# Antibody variants against a clostridial acetyltransferase

A strand glutamine stood out at this site on an acetyltransferase from Clostridia, as both chains of the starting antibody Fv reached it. All structures and outcomes here were computed from predicted interfaces, and none was measured.

Target sequence: MVLTPPVYFDHGDRISFGKHFYANTDLTILDENYVTFGDNVFLAPHVSIYTAGHPIDKDVRNLELEYAKAVTIGDNVWIGGNVVINPGVTIGSDVVIDSGSVVVKDIPSHVVAGGNPCHVIRQITDKDKNNWHTQLKEYEDDIEK

Starting Fv: VH: QVQLQESGPGLVAPSQSLSITCTVSGFSLTSSLVNWVRQPPGKGLEWLGMILSDGDTDYNSALKSRLSISKDNSKSQVFLKMNSLHTDDTARYYCARDYMLSLDYWGQGTTVTVSS VL: DIVLTQSPASLSASVGETVTITCRASGNINNFLAWYQQKQGKSPQLLVYYANKLADGVPSRFSGSGSGTQYSLKINSLQPDDFGSYYCQHADEGITFGGGTKLEIK

Structure prediction before any mutation:
Amino acid sequence: MVLTPPVYFDHGDRISFGKHFYANTDLTILDENYVTFGDNVFLAPHVSIYTAGHPIDKDVRNLELEYAKAVTIGDNVWIGGNVVINPGVTIGSDVVIDSGSVVVKDIPSHVVAGGNPCHVIRQITDKDKNNWHTQLKEYEDDIEK
Amino acid sequence: QVQLQESGPGLVAPSQSLSITCTVSGFSLTSSLVNWVRQPPGKGLEWLGMILSDGDTDYNSALKSRLSISKDNSKSQVFLKMNSLHTDDTARYYCARDYMLSLDYWGQGTTVTVSS
Amino acid sequence: DIVLTQSPASLSASVGETVTITCRASGNINNFLAWYQQKQGKSPQLLVYYANKLADGVPSRFSGSGSGTQYSLKINSLQPDDFGSYYCQHADEGITFGGGTKLEIK
Repeated sequence: MVLTPPVYFDHGDRISFGKHFYANTDLTILDENYVTFGDNVFLAPHVSIYTAGHPIDKDVRNLELEYAKAVTIGDNVWIGGNVVINPGVTIGSDVVIDSGSVVVKDIPSHVVAGGNPCHVIRQITDKDKNNWHTQLKEYEDDIEK
Repeated sequence: QVQLQESGPGLVAPSQSLSITCTVSGFSLTSSLVNWVRQPPGKGLEWLGMILSDGDTDYNSALKSRLSISKDNSKSQVFLKMNSLHTDDTARYYCARDYMLSLDYWGQGTTVTVSS
Repeated sequence: DIVLTQSPASLSASVGETVTITCRASGNINNFLAWYQQKQGKSPQLLVYYANKLADGVPSRFSGSGSGTQYSLKINSLQPDDFGSYYCQHADEGITFGGGTKLEIK
């Protein structure tokens, strides 16, 4: 597990990390409810994860009430920089979240998603795997020359 | 309320170009993908192409050389252009919003007849 | 590259019956399969997305199921308004539709 300072956890005792977790600088987690990460999760700089919010209704909000909903992130997830994840979101496995996204709804497995609000852009397929393995081979061949 | 509406020429001569405008409301083109689909009379659905939220496009490989999709985010409009029309391009043309890699809202469609 | 084989091509049934339409993919599509209903002269309407999730406003007598390469749409207790054409659909680099199933009143 790698956490690159600074890091802010509101409680710290409601966060579960999988194997090979990596976070770049300025990770913020408000864990009023549980935040669960699977294995091989990579966070770029300035990722914010919120499990708490306030009611939209001003009269209820002015009673200083808040709600807390868990956030779950699966395995093999890459979250881009300046991404905000809102309360109650489930992100599946094998997911890429583009930088600058605001995630307000669940994200299924095997996709690239992005935007504000964050939305599914495309599926991650075997063609993506083949393309990156081809580029890796070319890089390895170039180094050996 | 999410709505899409196609506007096209109706009748077009062979070898000419088709231009259709899809006007959307109730959602932003900067946060949604839009697809184009056509349906020849009495036949099934055929995907033509899509435009991503960032403006990148993807096309049906069989039609790619004749298709161009573009958009104007500020006008909430998506444009379909098809060159070198054949009578086989006679169809009802739809634009549809993408949600979870499915098409959750469709326009009413516009019929294009390719005839001399 | 993914081919969808939809069956049957046509189906006759009576009001009150239960019918099932199938869609077979040539490869694993990770539950990214949708079902559409199209009534004559109208635009298609989304019924089911992500294999088993009902679209807003769709009656619960419609249900989707399946995983991997095999998917089904089930319509319980057919109503007069359910007759029309049904299409399955998958998306990866582009969109692929099944050939359609025409559901007719017996």

H: and L: mark the antibody's heavy and light chains, and unprefixed residues belong to the target. Numbering is sequential along each chain rather than by an antibody scheme.

The glutamine, Q123, initially hydrogen-bonded with L:N30 and the backbone of L:A91, and lay against L:F32 and H:L101. Nearby, H:S31 and H:S53 hydrogen-bonded to H119, and L:D1 formed a salt bridge with K127. Each trial was built on the best design so far, called the parent sequence.

## Trial 1: L:I29L, L:F32K and L:E93T

In CDR-L1, L:I29 grazed Q123, while L:F32 rested against P108, V111 and Q123. L:E93, in CDR-L3, brushed K127. With all three replaced, the variant was predicted to bind far worse and was dropped. No reliable complex emerged. Putting a charged lysine on a largely nonpolar patch was a plausible cause, though it was not tested alone.

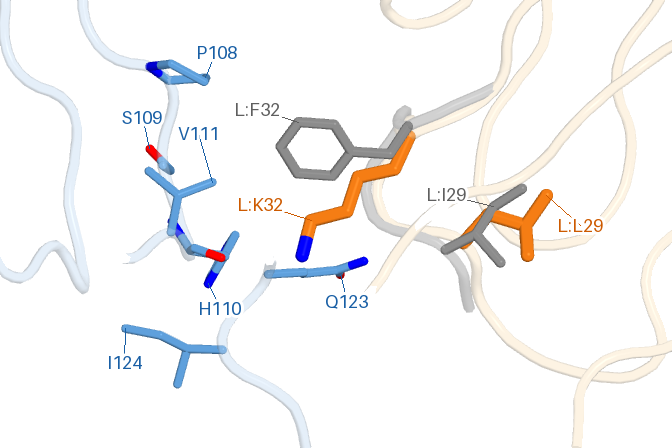
L:F32K and L:I29L overlaid on the parent pose near P108, V111 and Q123, with old side chains gray, new ones orange and target residues blue. Only one of the repeated predictions is pictured each time, with dashes for its possible hydrogen bonds; only those that persist from model to model count as bonds in the text.

## Trial 2: L:I29T

L:I29, at the fringe of Q123, became a smaller, polar threonine. The modelled interaction got stronger, and this variant became the parent sequence. Threonine also made only glancing contact with Q123, so the contacts did not explain the gain.

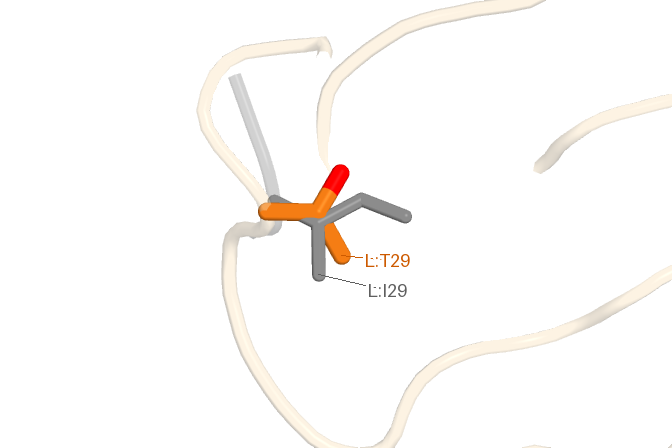
L:I29T, with no target residue close enough to be drawn.

## Trial 3: H:S32H, H:L33D and H:M100E

In CDR-H1, H:S32 skimmed H119 and H:L33 leaned on I121, while H:M100 in CDR-H3 covered P108. The combination underperformed in silico and was set aside.

H:H32 found no lasting contact, and H:E100 only brushed K105, D106, P108 and V120. H:D33 hydrogen-bonded to H119, but H:S53 lost its own bond there. Trading nonpolar packing for carboxylates, which are costly to remove from water, probably contributed.

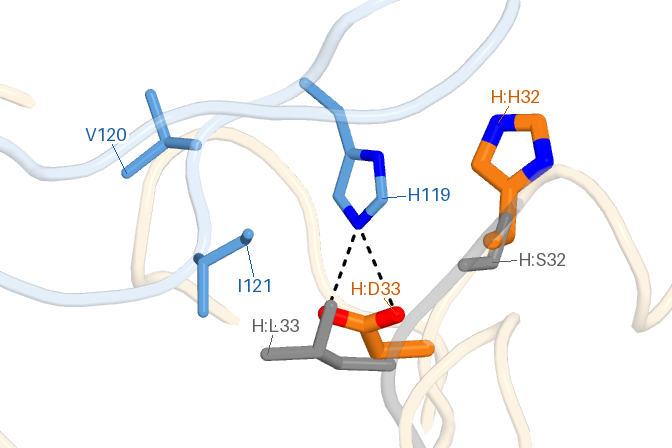
H:L33D and H:S32H beside H119, V120 and I121.

## Trial 4: L:F32L

Leucine replaced the L:F32 ring that lay across P108, V111 and Q123. This single substitution was computed to be highly unfavorable, and the parent sequence stood. The variant had no dependable binding pose. Since leucine is also hydrophobic, the patch seemed to need the size or flat face of the ring.

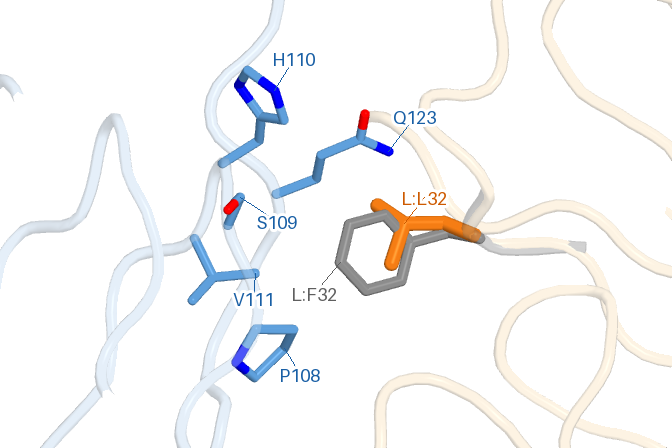
L:F32L overlaid on the parent pose near P108, V111 and Q123.

## Trial 5: H:L52F, H:L101F and L:Y50W

H:L52 in CDR-H2 sat against I121, H:L101 in CDR-H3 against V120, R122 and Q123, and L:Y50 in CDR-L2 against P108. Enlarging all three left the modelled interaction much weaker, so none was kept. The complex could not be placed with confidence. The larger rings may have crowded the interface, but the blame could not be divided.

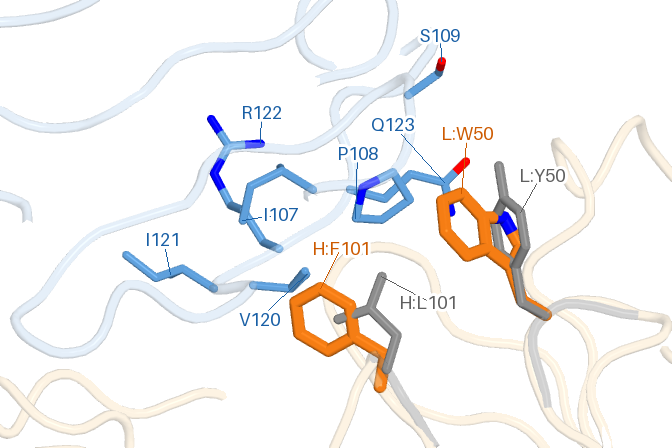
H:L101F and L:Y50W overlaid on the parent pose near P108, V120, R122 and Q123.

## Trial 6: L:F32G

Glycine removed the side chain through which L:F32 met P108, V111 and Q123. Predicted binding was far worse, and phenylalanine stayed. Again there was no credible pose. Glycine, leucine and lysine all lack an aromatic face, which supported the inference that the ring anchored this patch.

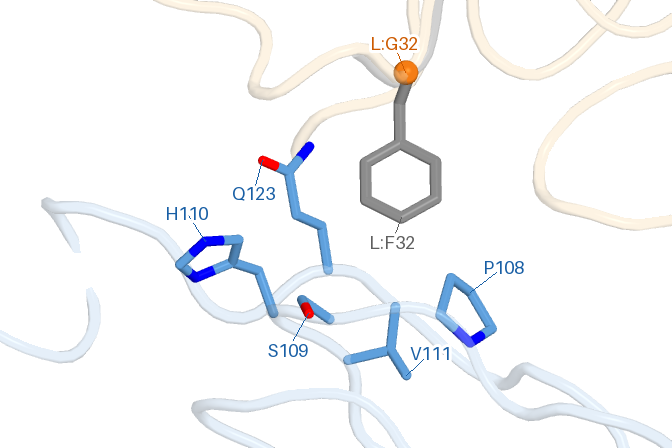
L:F32G overlaid on the parent pose near P108, V111 and Q123.

## Trial 7: H:S31N and L:A91G

H:S31 in CDR-H1 made a backbone hydrogen bond to H119, and L:A91 in CDR-L3 made one to Q123. The double variant outperformed the parent sequence in silico and replaced it.

H:N31 hydrogen-bonded to the loop backbone at N116 and P117. L:G91 kept its bond to Q123, which now also bonded with L:H90 and the backbones of L:T29 and L:D92. Asparagine offered longer polar reach, and losing the alanine methyl may have let CDR-L3 settle closer. Either or both could have produced the gain.

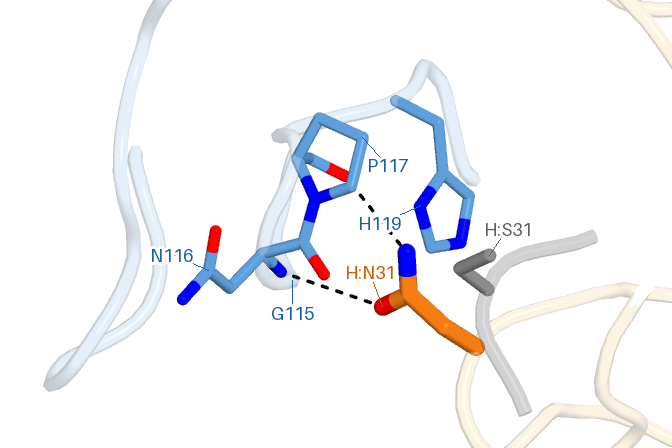
H:S31N beside G115, N116, P117 and H119.

## Trial 8: H:N31S, L:N30Y and L:G91A

H:N31 bonded to the N116–P117 backbone, and the L:G91 backbone to Q123. L:N30, in CDR-L1, lay against H110 and hydrogen-bonded to Q123. The three substitutions were computed to be strongly unfavorable together and were discarded.

H:S31 returned to its backbone bond with H119. L:Y30 touched H110 and Q123 without a hydrogen bond, and L:A91 only grazed Q123. The L:H90 and L:D92 bonds to Q123 vanished, as did the L:D1 salt bridge, although L:E93 now rested on K127. The thinner network around Q123 was the likely cost.

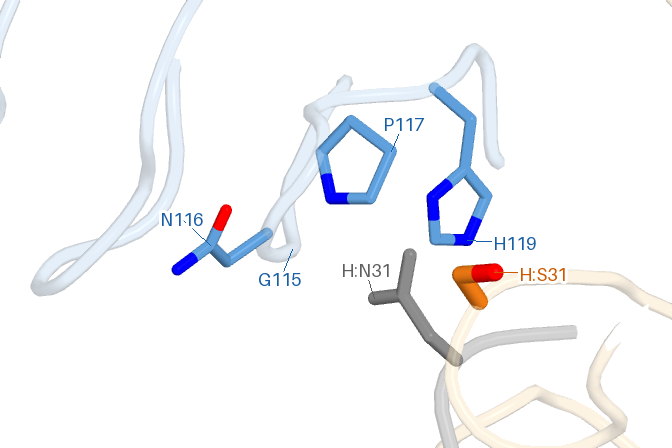
H:N31S near G115, N116, P117 and H119.

## Trial 9: H:L52D, L:T29I and L:N30G

In this parent sequence, H:L52 only skimmed I121. The L:T29 backbone and L:N30 both hydrogen-bonded to Q123, and L:N30 also contacted H110. The variant was predicted to bind much worse and went no further. Its pose was too uncertain to interpret, but losing the L:N30 amide and adding charge near I121 were both possible causes.

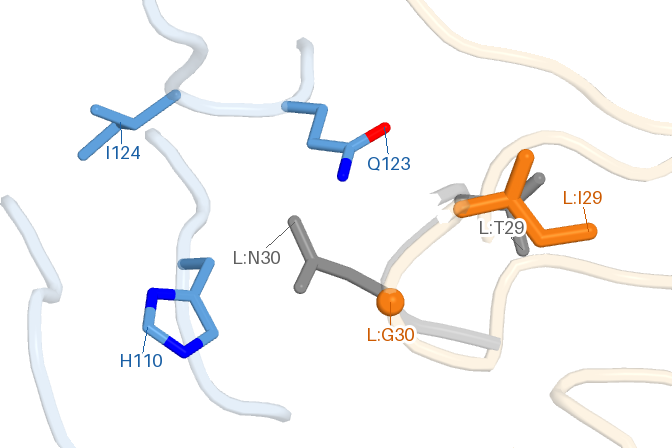
L:N30G and L:T29I beside H110, Q123 and I124.

## Trial 10: H:N31S and L:T29I

H:N31, bonded to the N116–P117 backbone, and L:T29, bonded through its backbone to Q123, reverted to their starting identities. The modelled interaction weakened sharply, leaving the parent sequence unchanged.

H:S31 bonded to H119 again, and L:I29 merely brushed Q123. The L:H90 bond to Q123 and the L:D1 salt bridge were lost. L:G91 was still present, so it apparently could not sustain the full network alone.

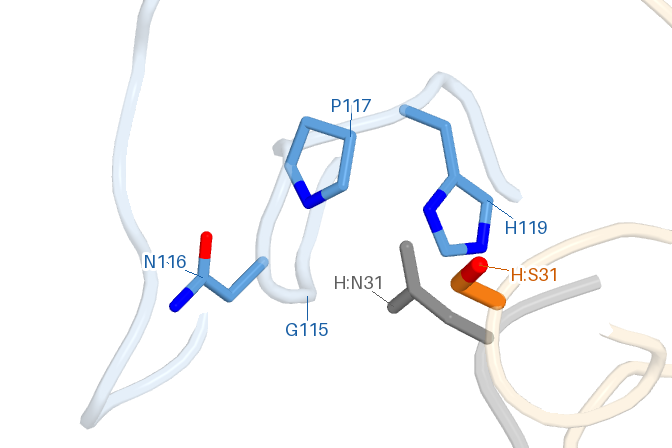
H:N31S with G115, N116, P117 and H119.

## Trial 11: L:N31E

L:N31 in CDR-L1 had no persistent target contact. With glutamate there, predicted binding was about the same, and the parent sequence was retained. L:E31 made no lasting contact either. The L:D1 salt bridge to K127 disappeared, suggesting that it contributed little.

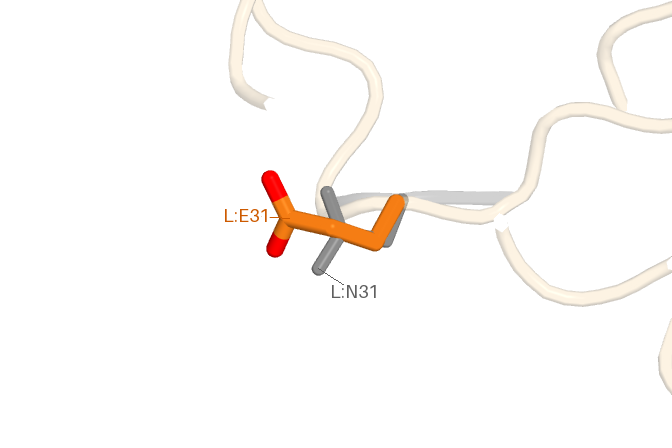
L:N31E, with no target residue near enough to be shown.

## Trial 12: H:S32Y, H:M100Y and L:T29I

H:S32 lightly touched H119, H:M100 lay on P108, and the L:T29 backbone bonded to Q123. This set underperformed by a wide margin in silico and was not adopted. No trustworthy pose was found. The tyrosines may have been too bulky, but the return to L:I29, less favorable than threonine in trial 2, confounded that reading.

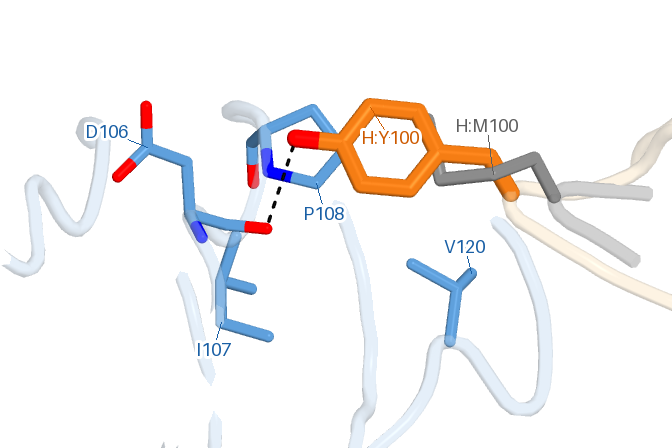
H:M100Y beside D106, I107, P108 and V120.

## Trial 13: L:Y50S, L:D92K and L:E93W

L:Y50 covered P108. In CDR-L3, L:D92 lay against Q123 and shared a backbone-to-backbone hydrogen bond with it, while L:E93 formed a salt bridge with R122 near the like-charged D128. The modelled interaction became far weaker, and the parent sequence held. The binding pose was unresolved. Removing a ring from P108 and making the loop more positive near R122 and K127 could each have hurt.

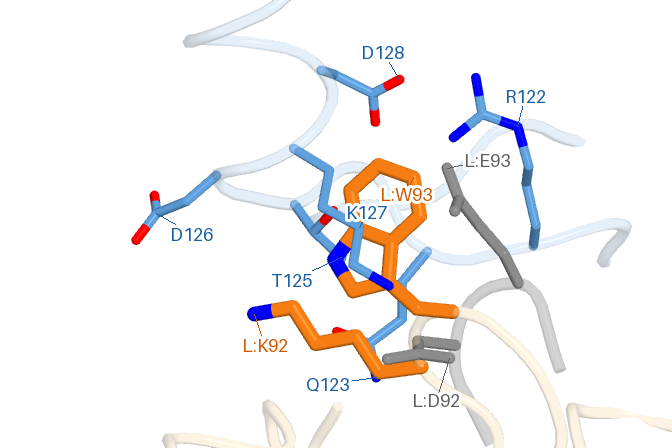
L:E93W and L:D92K overlaid on the parent pose near R122, Q123, K127 and D128.

## Trial 14: H:S53D, H:D98T and L:E93D

H:S53 in CDR-H2 by now only grazed H119, and H:D98 in CDR-H3 had no stable target contact. L:E93 paired with R122, close to D128. The variant was predicted to bind better, and all three substitutions were carried forward.

H:D53 hydrogen-bonded to H119, while H:T98 stayed out of contact. The shorter L:D93 formed a salt bridge with K127 instead of R122, and the close approach to D128 was gone. Better placed carboxylates probably helped, though no substitution was isolated.

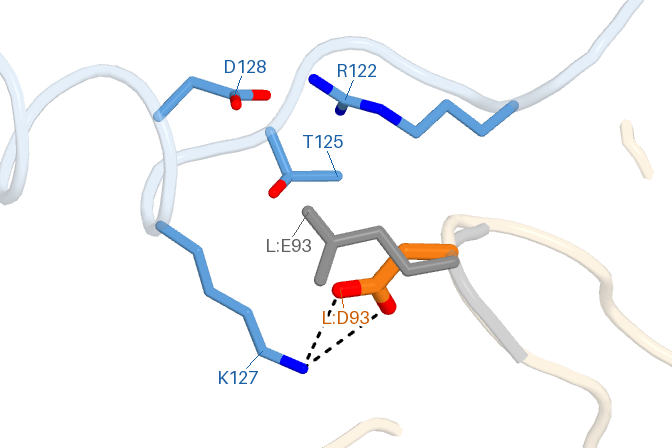
L:E93D among R122, T125, K127 and D128.

## The resulting design

The trial 14 variant was the best overall, with a confidently modelled interface and far better predicted binding than the start. It carried H:S31N, H:S53D, H:D98T, L:I29T, L:A91G and L:E93D.

Final Fv: VH: QVQLQESGPGLVAPSQSLSITCTVSGFSLTNSLVNWVRQPPGKGLEWLGMILDDGDTDYNSALKSRLSISKDNSKSQVFLKMNSLHTDDTARYYCARTYMLSLDYWGQGTTVTVSS VL: DIVLTQSPASLSASVGETVTITCRASGNTNNFLAWYQQKQGKSPQLLVYYANKLADGVPSRFSGSGSGTQYSLKINSLQPDDFGSYYCQHGDDGITFGGGTKLEIK

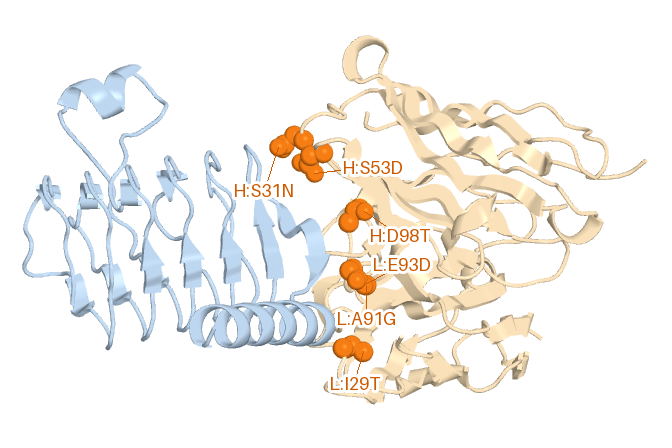
The final complex, with the target pale blue, the binder pale orange and side chains that differ from the start as orange spheres.

## What the predictions favored

The predictions favored surrounding Q123 with hydrogen bonds, from L:N30, L:H90 and the backbones of L:T29, L:G91 and L:D92. Threonine outperformed isoleucine at L:29, and the best models had glycine at L:91.

The clearest side-chain requirement was L:F32 over P108 and V111. Further packing came from L:Y50 and H:M100 on P108, H:L101 along V120 to Q123, and H:L33 on I121. At the edges, the models favored short polar groups: H:N31 for the N116–P117 backbone, H:D53 for H119 and L:D93 for K127.

Replacing L:F32 with a smaller residue was the plainest thing to avoid. On evidence from combined substitutions only, the predictions also disfavored charges on the nonpolar patches, bulkier aromatics at the packing positions, and the loss of L:N30 or the CDR-L3 acids.